Student: What is the target?

Tutor: It is a bacterial YdhG-like domain-containing protein, possibly just one domain of it. The site spans strands, loops and a neighboring helical stretch.

Student: The target sequence is: MEVARPGDRAVSWGWGPKKMSEAYAYALTYKDHVNLGFYRGADLPDPHGRLKGTGKSMRHLSIRHPDEVSDPAVRDLIVAAREERRKTLGLPG

The starting binder, a nanobody, is: QVQLVESGGGLVQPGGSLRLSCVASGFTLSPYIVNWFRQAPGKEREFVAGVFSSGGTTYYADSVKGRFTVSRDDAKNTVYLQMNSLKPEDTGVYYCKRPDFSRGESLWGQGTQVTVSS

Co-folded model of the target and the binder:
């Protein structure tokens, strides 16, 4: 489920509308980059060392060239985040 | 329905200009990165230009720098590609694209043909 947040110029993705329990990712678009965040990023495999952050669960990466959104490493993190939440919520595939 | 629709292509002589439009429908464009790609016959799609946000940083492939300008008008849900000093090697189908992070995919337009020929 994609949840647009027009007032915040943001988008989030989840298995439902609840941010704290159902969302797995969000994007914040700025003039010269996008921050792609993962609410449970600490629990994700990060074999390429792309994730930043020191909090208990949240991690993010910054996309600084528009073409980087097509990078397989970015896609793999999104898929892993989606799967982590699906399994934790007990949802079918 | 969620889609991107390109327009403004056509036949033009070398040295000429064209302005392409990419109109988003079924969603709000402003939170998305939008890239332009092109594909010549028998070749792979290649990156042309991209823009992060309205008034934001723009990026260009080396082959088009100084000739092409990407811009966006989020109030009109539209991204533009101004193409000046066109060359025969600019011939191809031009696509706009935004990411679809829900599946690790991209949303592509259907494309608009640009032909540069004397």
């Amino acid at each position: 489920m994609e949840v647009a947040r027009p007032g915040d110029r943001a988008v989030s993705w989840g298995w439902g509308p609840k941010k704290m329990s159902e969302a797995y990712a969000y994007a914040l678009t700025y003039k010269d980059h996008v921050n792609l965040g993962f609410y449970r990023g600490a629990d994700l495999p990060d074999p390429h060392g792309r994730l930043k952050g020191t909090g208990k669960s949240m991690r993010h990466l910054s996309i600084r060239h528009p073409d980087e959104v097509s990078d397989p490493a970015v896609r793999d993190l999104i898929v892993a985040a989606r799967e982590e939440r699906r399994k934790t919520l007990g949802l079918p595939g | 329905q969620v889609q991107l629709v390109e327009s403004g292509g056509g036949l033009v002589q070398p040295g000429g200009s064209l302005r392409l439009s990419c109109v988003a429908s079924g969603f709000t464009l402003s939170p998305y990165i939008v890239n332009w790609f092109r594909q010549a016959p028998g070749k792979e799609r290649e990156f042309v230009a991209g823009v992060f946000s309205s008034g934001g940083t723009t990026y260009y492939a080396d082959s088009v720098k100084g000739r092409f300008t990407v811009s966006r008008d989020d109030a009109k849900n539209t991204v533009y590609l101004q193409m000046n000093s066109l060359k025969p090697e600019d011939t191809g189908v031009y696509y706009c694209k935004r990411p679809d992070f829900s599946r690790g995919e991209s949303l592509w337009g259907q494309g608009t043909q640009v032909t540069v020929s004397s």

How should I read what follows?

Tutor: All structures and binding changes here are computed, not measured. Numbering runs sequentially along each chain, with no antibody scheme. Mutations are always in the binder, and each candidate is compared with its parent, the best design so far.

Student: Take Ser54 to Asn, Gly56 to Leu and Ser102 to Tyr. Ser54 has no stable contact, Gly56 grazes target Lys31, and Ser102 grazes target Trp13, Tyr24 and Arg82. What happens to binding?

Tutor: It likely drops sharply. No reliable pose emerges, and the blame cannot be divided among the three.

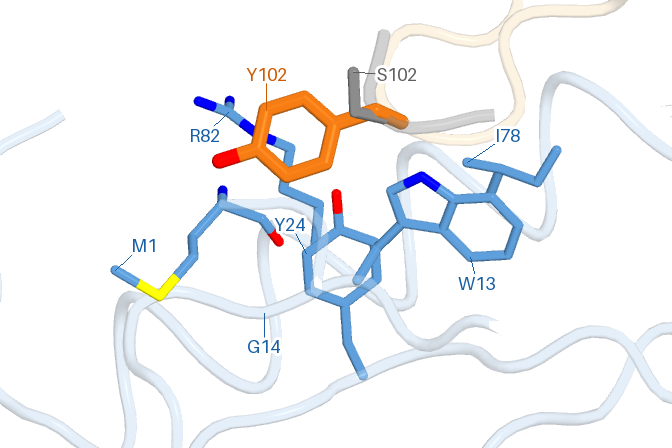
Ser102 to Tyr near target Trp13, Tyr24 and Arg82, with the old side chain gray, the new one orange and target residues blue. Only one of the repeated predictions is pictured each time, with dashes for its possible hydrogen bonds; the text goes by what most predictions agree on, which may be fewer bonds.

Student: Does Gly56 to Thr alone, in CDR2 beside target Lys31, strengthen or weaken the complex?

Tutor: It is predicted to weaken it, leaving the pose uncertain. The loop may need glycine's flexibility here.

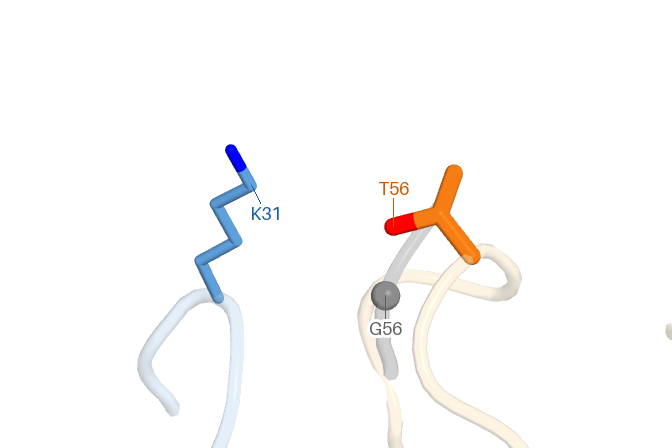
Gly56 to Thr beside target Lys31.

Student: Next are Leu29 to Ser, Pro31 to Val and Tyr59 to Glu. Leu29 makes no lasting contact. Pro31 touches target Val11 and hydrogen-bonds through its backbone to target Thr29. Tyr59 bonds to target Arg64's backbone and rests against His65 and Pro66. Are these tolerated without loss of affinity?

Tutor: Yes, predicted affinity even improves, making this the parent. The pose shifts: binder Ser29 and Thr28 hydrogen-bond to target Glu2, Val31 meets target Val11 and Thr29, and Glu59 only skims target His65. Better CDR1 anchoring may outweigh the lost tyrosine contacts, though no mutation is isolated.

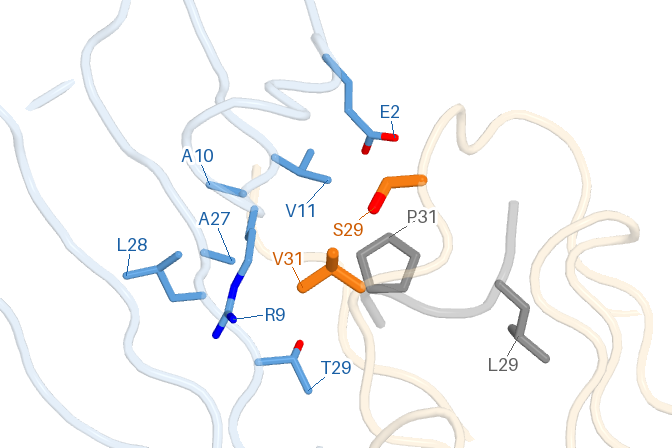
Pro31 to Val and Leu29 to Ser near target Glu2, Val11 and Thr29.

Student: Ile33, in CDR1, lies against target Val34 and Ile63 through Pro66. Does Ile33 to Val strengthen the binder's hold?

Tutor: No, modelled binding gets weaker, with no dependable pose. In this arrangement, isoleucine's extra carbon may be needed to reach that patch.

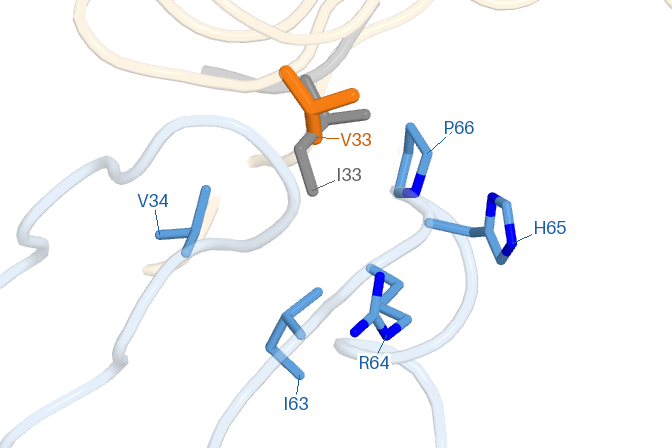
Ile33 to Val near target Val34, Ile63 and Pro66.

Student: What happens to binding with Ile33 to Tyr, against the same patch?

Tutor: It likely falls steeply, and the pose is unresolved. A large ring probably crowds a space that isoleucine already fills.

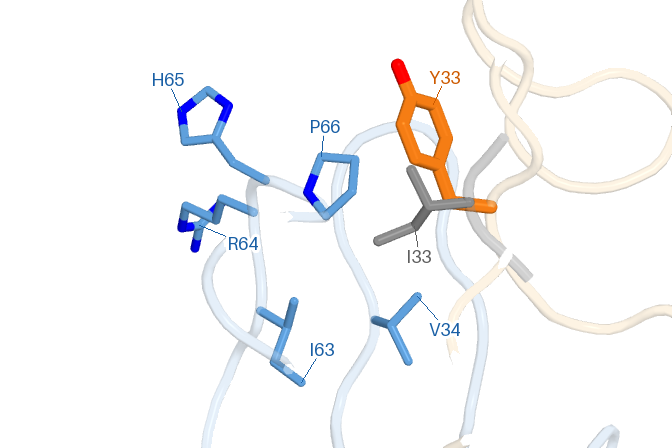
Ile33 to Tyr near target Val34, Ile63 and Pro66.

Student: Thr57, in CDR2, hydrogen-bonds to target Lys31's backbone and touches Asp32. Does Thr57 to Phe strengthen or weaken the complex?

Tutor: It weakens it in the prediction, which settles on no pose. Phenylalanine lacks the hydroxyl and probably suits this polar loop poorly.

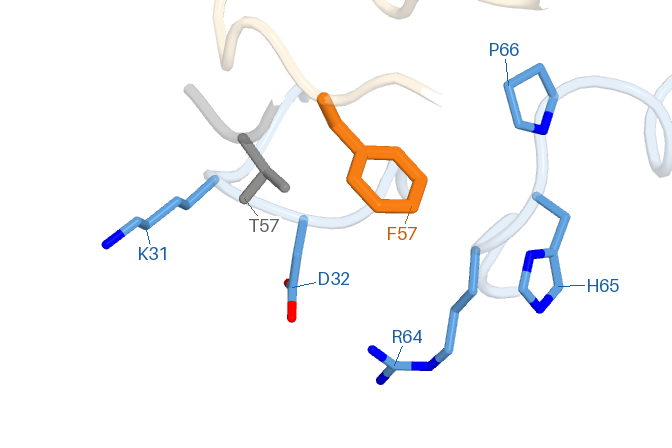
Thr57 to Phe near target Lys31 and Asp32.

Student: Ser106, in CDR3, touches target Pro66 and hydrogen-bonds to Asp67. Is Ser106 to Pro tolerated?

Tutor: No, predicted affinity is lost. The pose moves and Pro106 keeps no stable contact, plausibly because proline cannot donate that hydrogen bond and restricts the backbone.

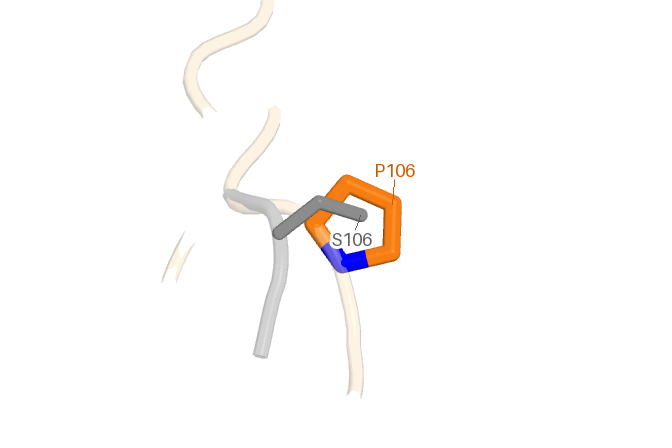
Ser106 to Pro, with the old binder laid onto the new pose and no target residue near enough to draw.

Student: Gly55, in CDR2, just brushes target Lys31. Does Gly55 to Asp strengthen the hold?

Tutor: No, computed binding gets much weaker, without a credible pose. Despite the nearby lysine, aspartate may strain the turn or repel target Asp32.

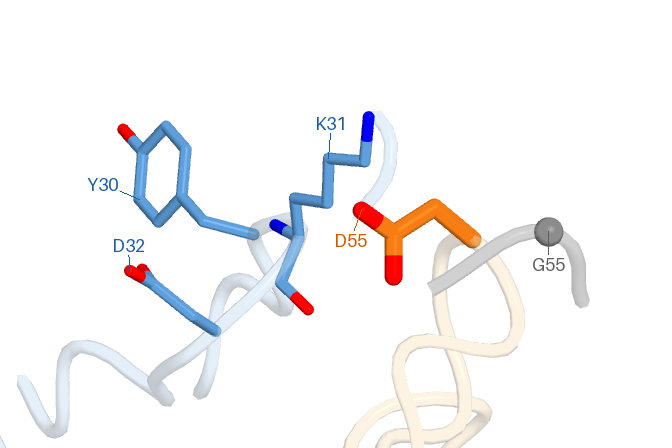
Gly55 to Asp, laid onto the parent's pose, near target Tyr30, Lys31 and Asp32.

Student: Ser29 bonds through its backbone to target Glu2 and touches Val11. What happens to binding with Ser29 to Thr?

Tutor: It likely stays put, and the parent is kept. Thr29 has no persistent contact and binder Thr28 loses its bonds to target Glu2, so the contacts don't explain the tie. Those bonds may matter less than they appeared to.

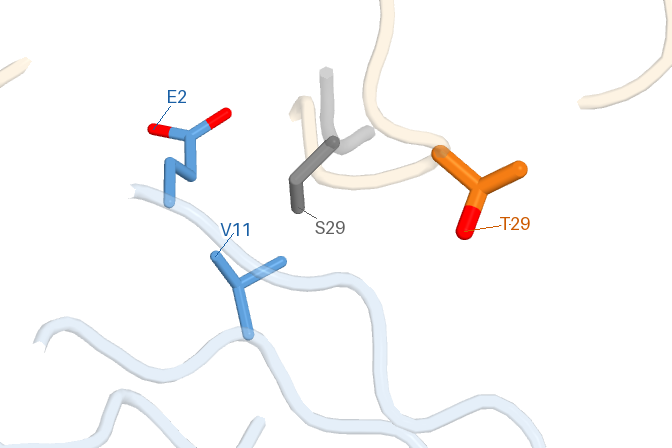
Ser29 to Thr near target Glu2 and Val11.

Student: Consider Asn35 to Tyr, Phe52 to Leu and Lys97 to His. Asn35 and Lys97 touch target Pro66, Lys97 forms a salt bridge with target Asp67, and Phe52 covers target Lys31, Asp32, His33 and Arg64. Do they strengthen or weaken the complex?

Tutor: They are predicted to weaken it greatly, and no trustworthy pose remains. Added bulk, a lost ring and a lost charge could each contribute.

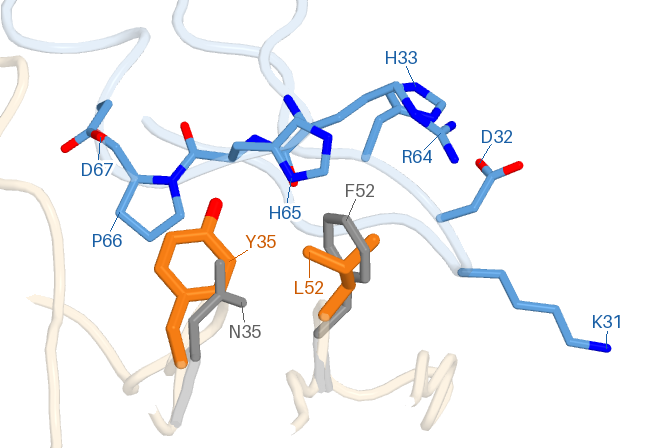
Phe52 to Leu and Asn35 to Tyr, laid onto the parent's pose, near target Lys31, Arg64 and Pro66.

Student: Pro99, in CDR3, sits against target Pro66 and Val69. Is Pro99 to Phe tolerated?

Tutor: Yes, and predicted affinity improves greatly, so this becomes the parent. Phe99 contacts target Val69 and Ile78, its ring probably covering hydrophobic surface beyond proline's reach. The pose shifts too, with binder Ser30 and Ser29's side chain bonding to target Glu2 in place of Thr28.

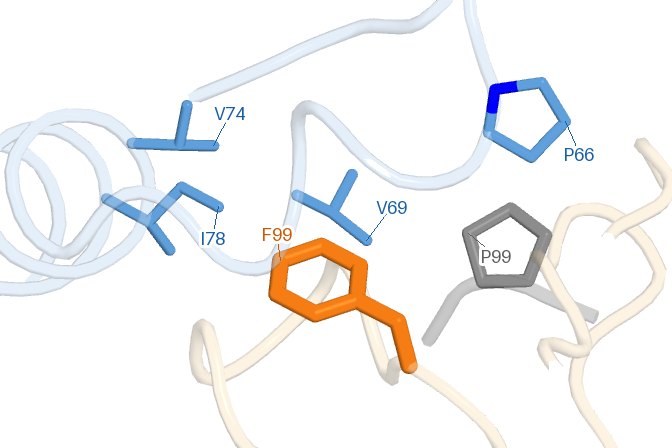
Pro99 to Phe near target Pro66, Val69, Val74 and Ile78.

Student: Ile33 now touches target Pro66 and Val69. Does Ile33 to Val strengthen the hold on this parent?

Tutor: Yes, it strengthens modelled binding and is carried forward. Val33 keeps both contacts, while Phe99 gains target Val74 and binder Phe101 gains target Val69, although Lys97 loses a bond to target Ser70. With different neighbors than before, the smaller side chain may let CDR3 settle closer.

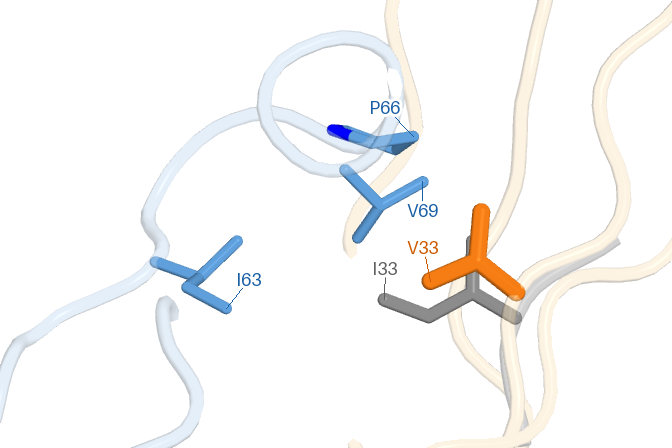
Ile33 to Val near target Ile63, Pro66 and Val69.

Student: Now Ser54 to Tyr, Thr57 to Pro and Phe101 to Asn. Ser54 hydrogen-bonds to target Thr29, Thr57 to target Lys31's backbone, and Phe101 nestles among target Trp13, Leu36, Ile63 and Val69. What happens to binding?

Tutor: It likely plummets, with no convincing pose. A polar amide should suit that hydrophobic pocket poorly, but both hydrogen bonds are also at risk, so the cause is unclear.

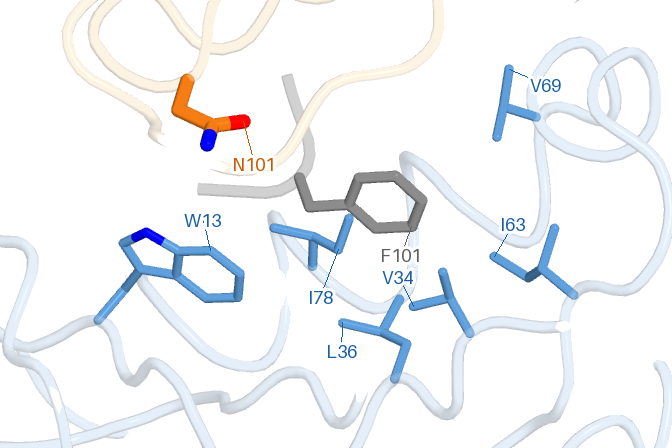
Phe101 to Asn, laid onto the parent's pose, near target Trp13, Leu36, Ile63 and Val69.

Student: Asn35 touches target Pro66 and hydrogen-bonds to its backbone. Does Asn35 to Arg strengthen or weaken the complex?

Tutor: It is expected to weaken it. Arg35 still touches Pro66 and gains a salt bridge with target Asp67, but the backbone bond goes. Binder Phe47 loses target Asp67, and Phe52 loses target Arg64 and His65, suggesting the long side chain disturbs neighboring packing.

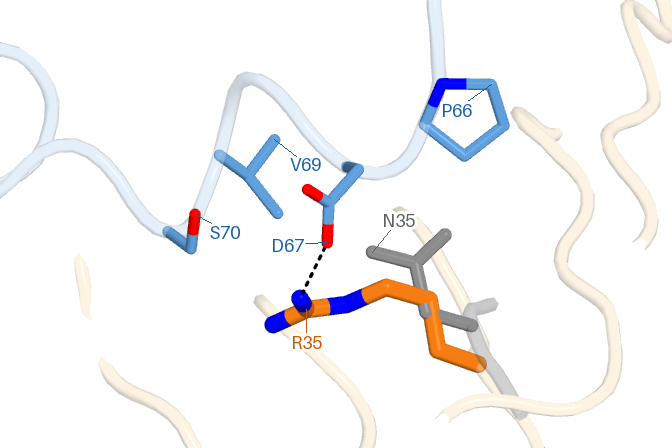
Asn35 to Arg near target Pro66 and Asp67.

Student: Take Thr28 to Lys, Ser30 to Gly and Phe99 to Val. Thr28 grazes target Glu2, Ser30 bonds to it, and Phe99 spans target Val69, Val74, Arg75 and Ile78. Are they tolerated?

Tutor: No, much predicted affinity is lost. Lys28 and Gly30 only brush target Glu2, and Val99 reaches just Val69. Reduced hydrophobic coverage is a plausible cause, though Ser30's lost bonds may share it.

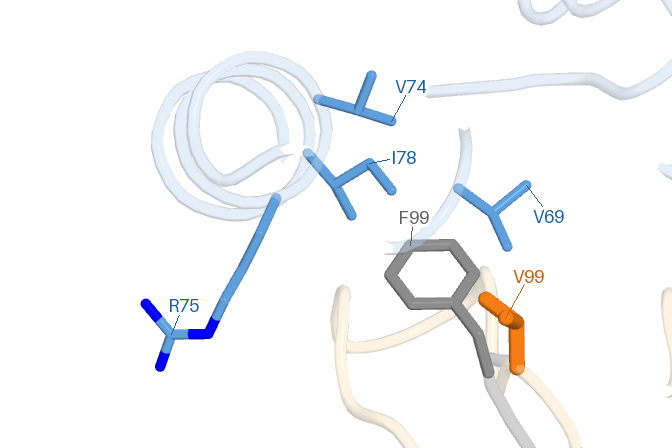
Phe99 to Val near target Val69, Val74, Arg75 and Ile78.

Student: In CDR2, take Gly50 to Tyr, Phe52 to Ile and Ser54 to Phe. Gly50 skims target Pro66, Phe52 covers target Val34 and Ile63 through Pro66, and Ser54 bonds to target Thr29. Do they strengthen the hold?

Tutor: No, computed binding gets far weaker. Ile52 retains only target Pro66, while Tyr50 and Phe54 take over the rest of Phe52's patch. The pose shifts and binder Asn35 loses Pro66, so the new rings may be displacing the loop.

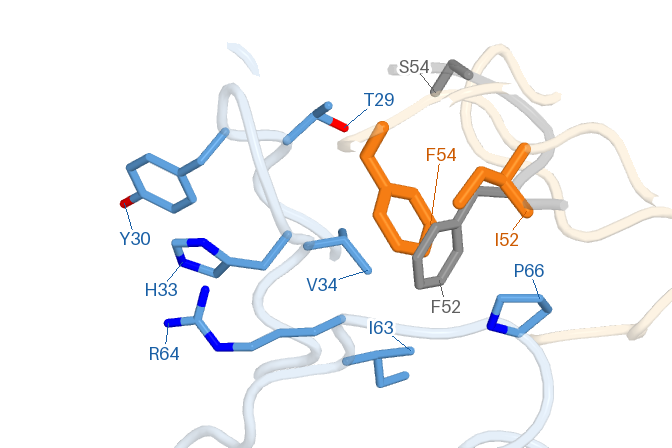
Phe52 to Ile and Ser54 to Phe near target Thr29, Val34, Ile63 and Pro66.

Student: What happens to binding with Ser29 to Phe, Val31 to Ser and Phe99 to Trp? Ser29 bonds to target Glu2, Val31 contacts target Val11, Trp13 and Ala27, and Phe99 lies along the target's Val69 to Ile78 stretch.

Tutor: It likely goes far down. Phe29 makes no stable contact, Ser31 touches target Val11 and bonds to Thr29, and Trp99 trades target Val74 for Ser70. Binder Tyr32 gains bonds to target Glu2 as Ser30 loses them. Thinner hydrophobic packing may be responsible, but tryptophan cannot be singled out.

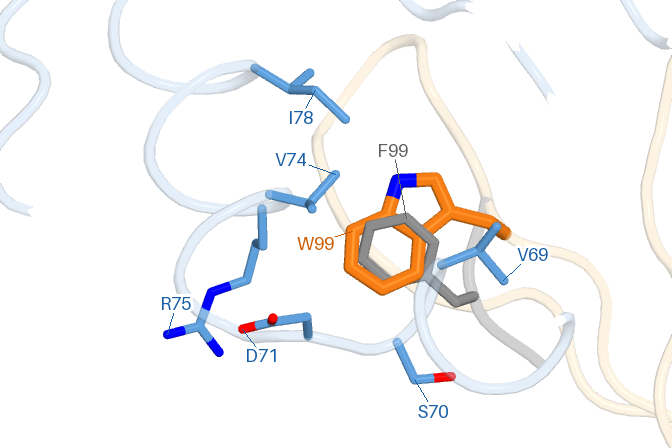
Phe99 to Trp near target Val69, Ser70, Val74 and Ile78.

Student: Which design is best overall?

Tutor: The one carrying Leu29 to Ser, Pro31 to Val, Ile33 to Val, Tyr59 to Glu and Pro99 to Phe. It is predicted to bind far better than the start, with a confidently modelled interface.

Its sequence is: QVQLVESGGGLVQPGGSLRLSCVASGFTSSVYVVNWFRQAPGKEREFVAGVFSSGGTTEYADSVKGRFTVSRDDAKNTVYLQMNSLKPEDTGVYYCKRFDFSRGESLWGQGTQVTVSS

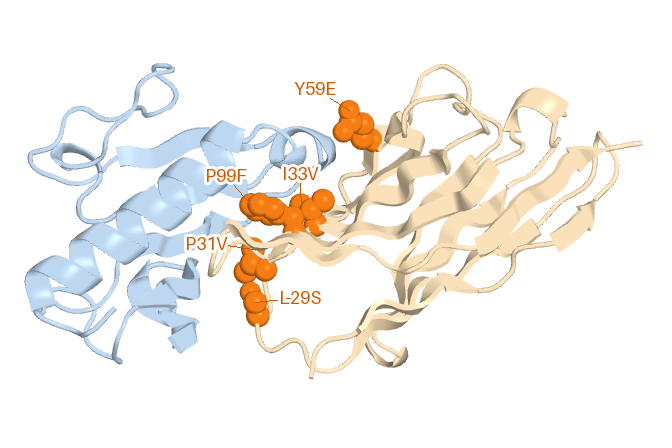
The final complex, with the target pale blue, the binder pale orange and side chains that differ from the start as orange spheres.

Student: So what does this target want from a binder?

Tutor: The predictions favor a hydrophobic center. The clearest gain is binder Phe99 against target Val69, Val74 and Ile78. Binder Phe101 fills the pocket by target Trp13 and Leu36, Phe52 covers target Val34 and Ile63 through Pro66, and Val31 meets target Val11 and Trp13, though these three were never changed alone. Binder position 33 needs a modest aliphatic side chain: valine with Phe99, isoleucine without it.

Around that center, they favor small polar binder residues: Ser29 and Ser30 at target Glu2, Asn35 at Pro66, Ser54 at Thr29 and Thr57 at Lys31. They favor keeping binder Gly55 and Gly56, and avoiding bulk at 33, 35 and 57, proline at 106, and a salt bridge gained at the cost of packing.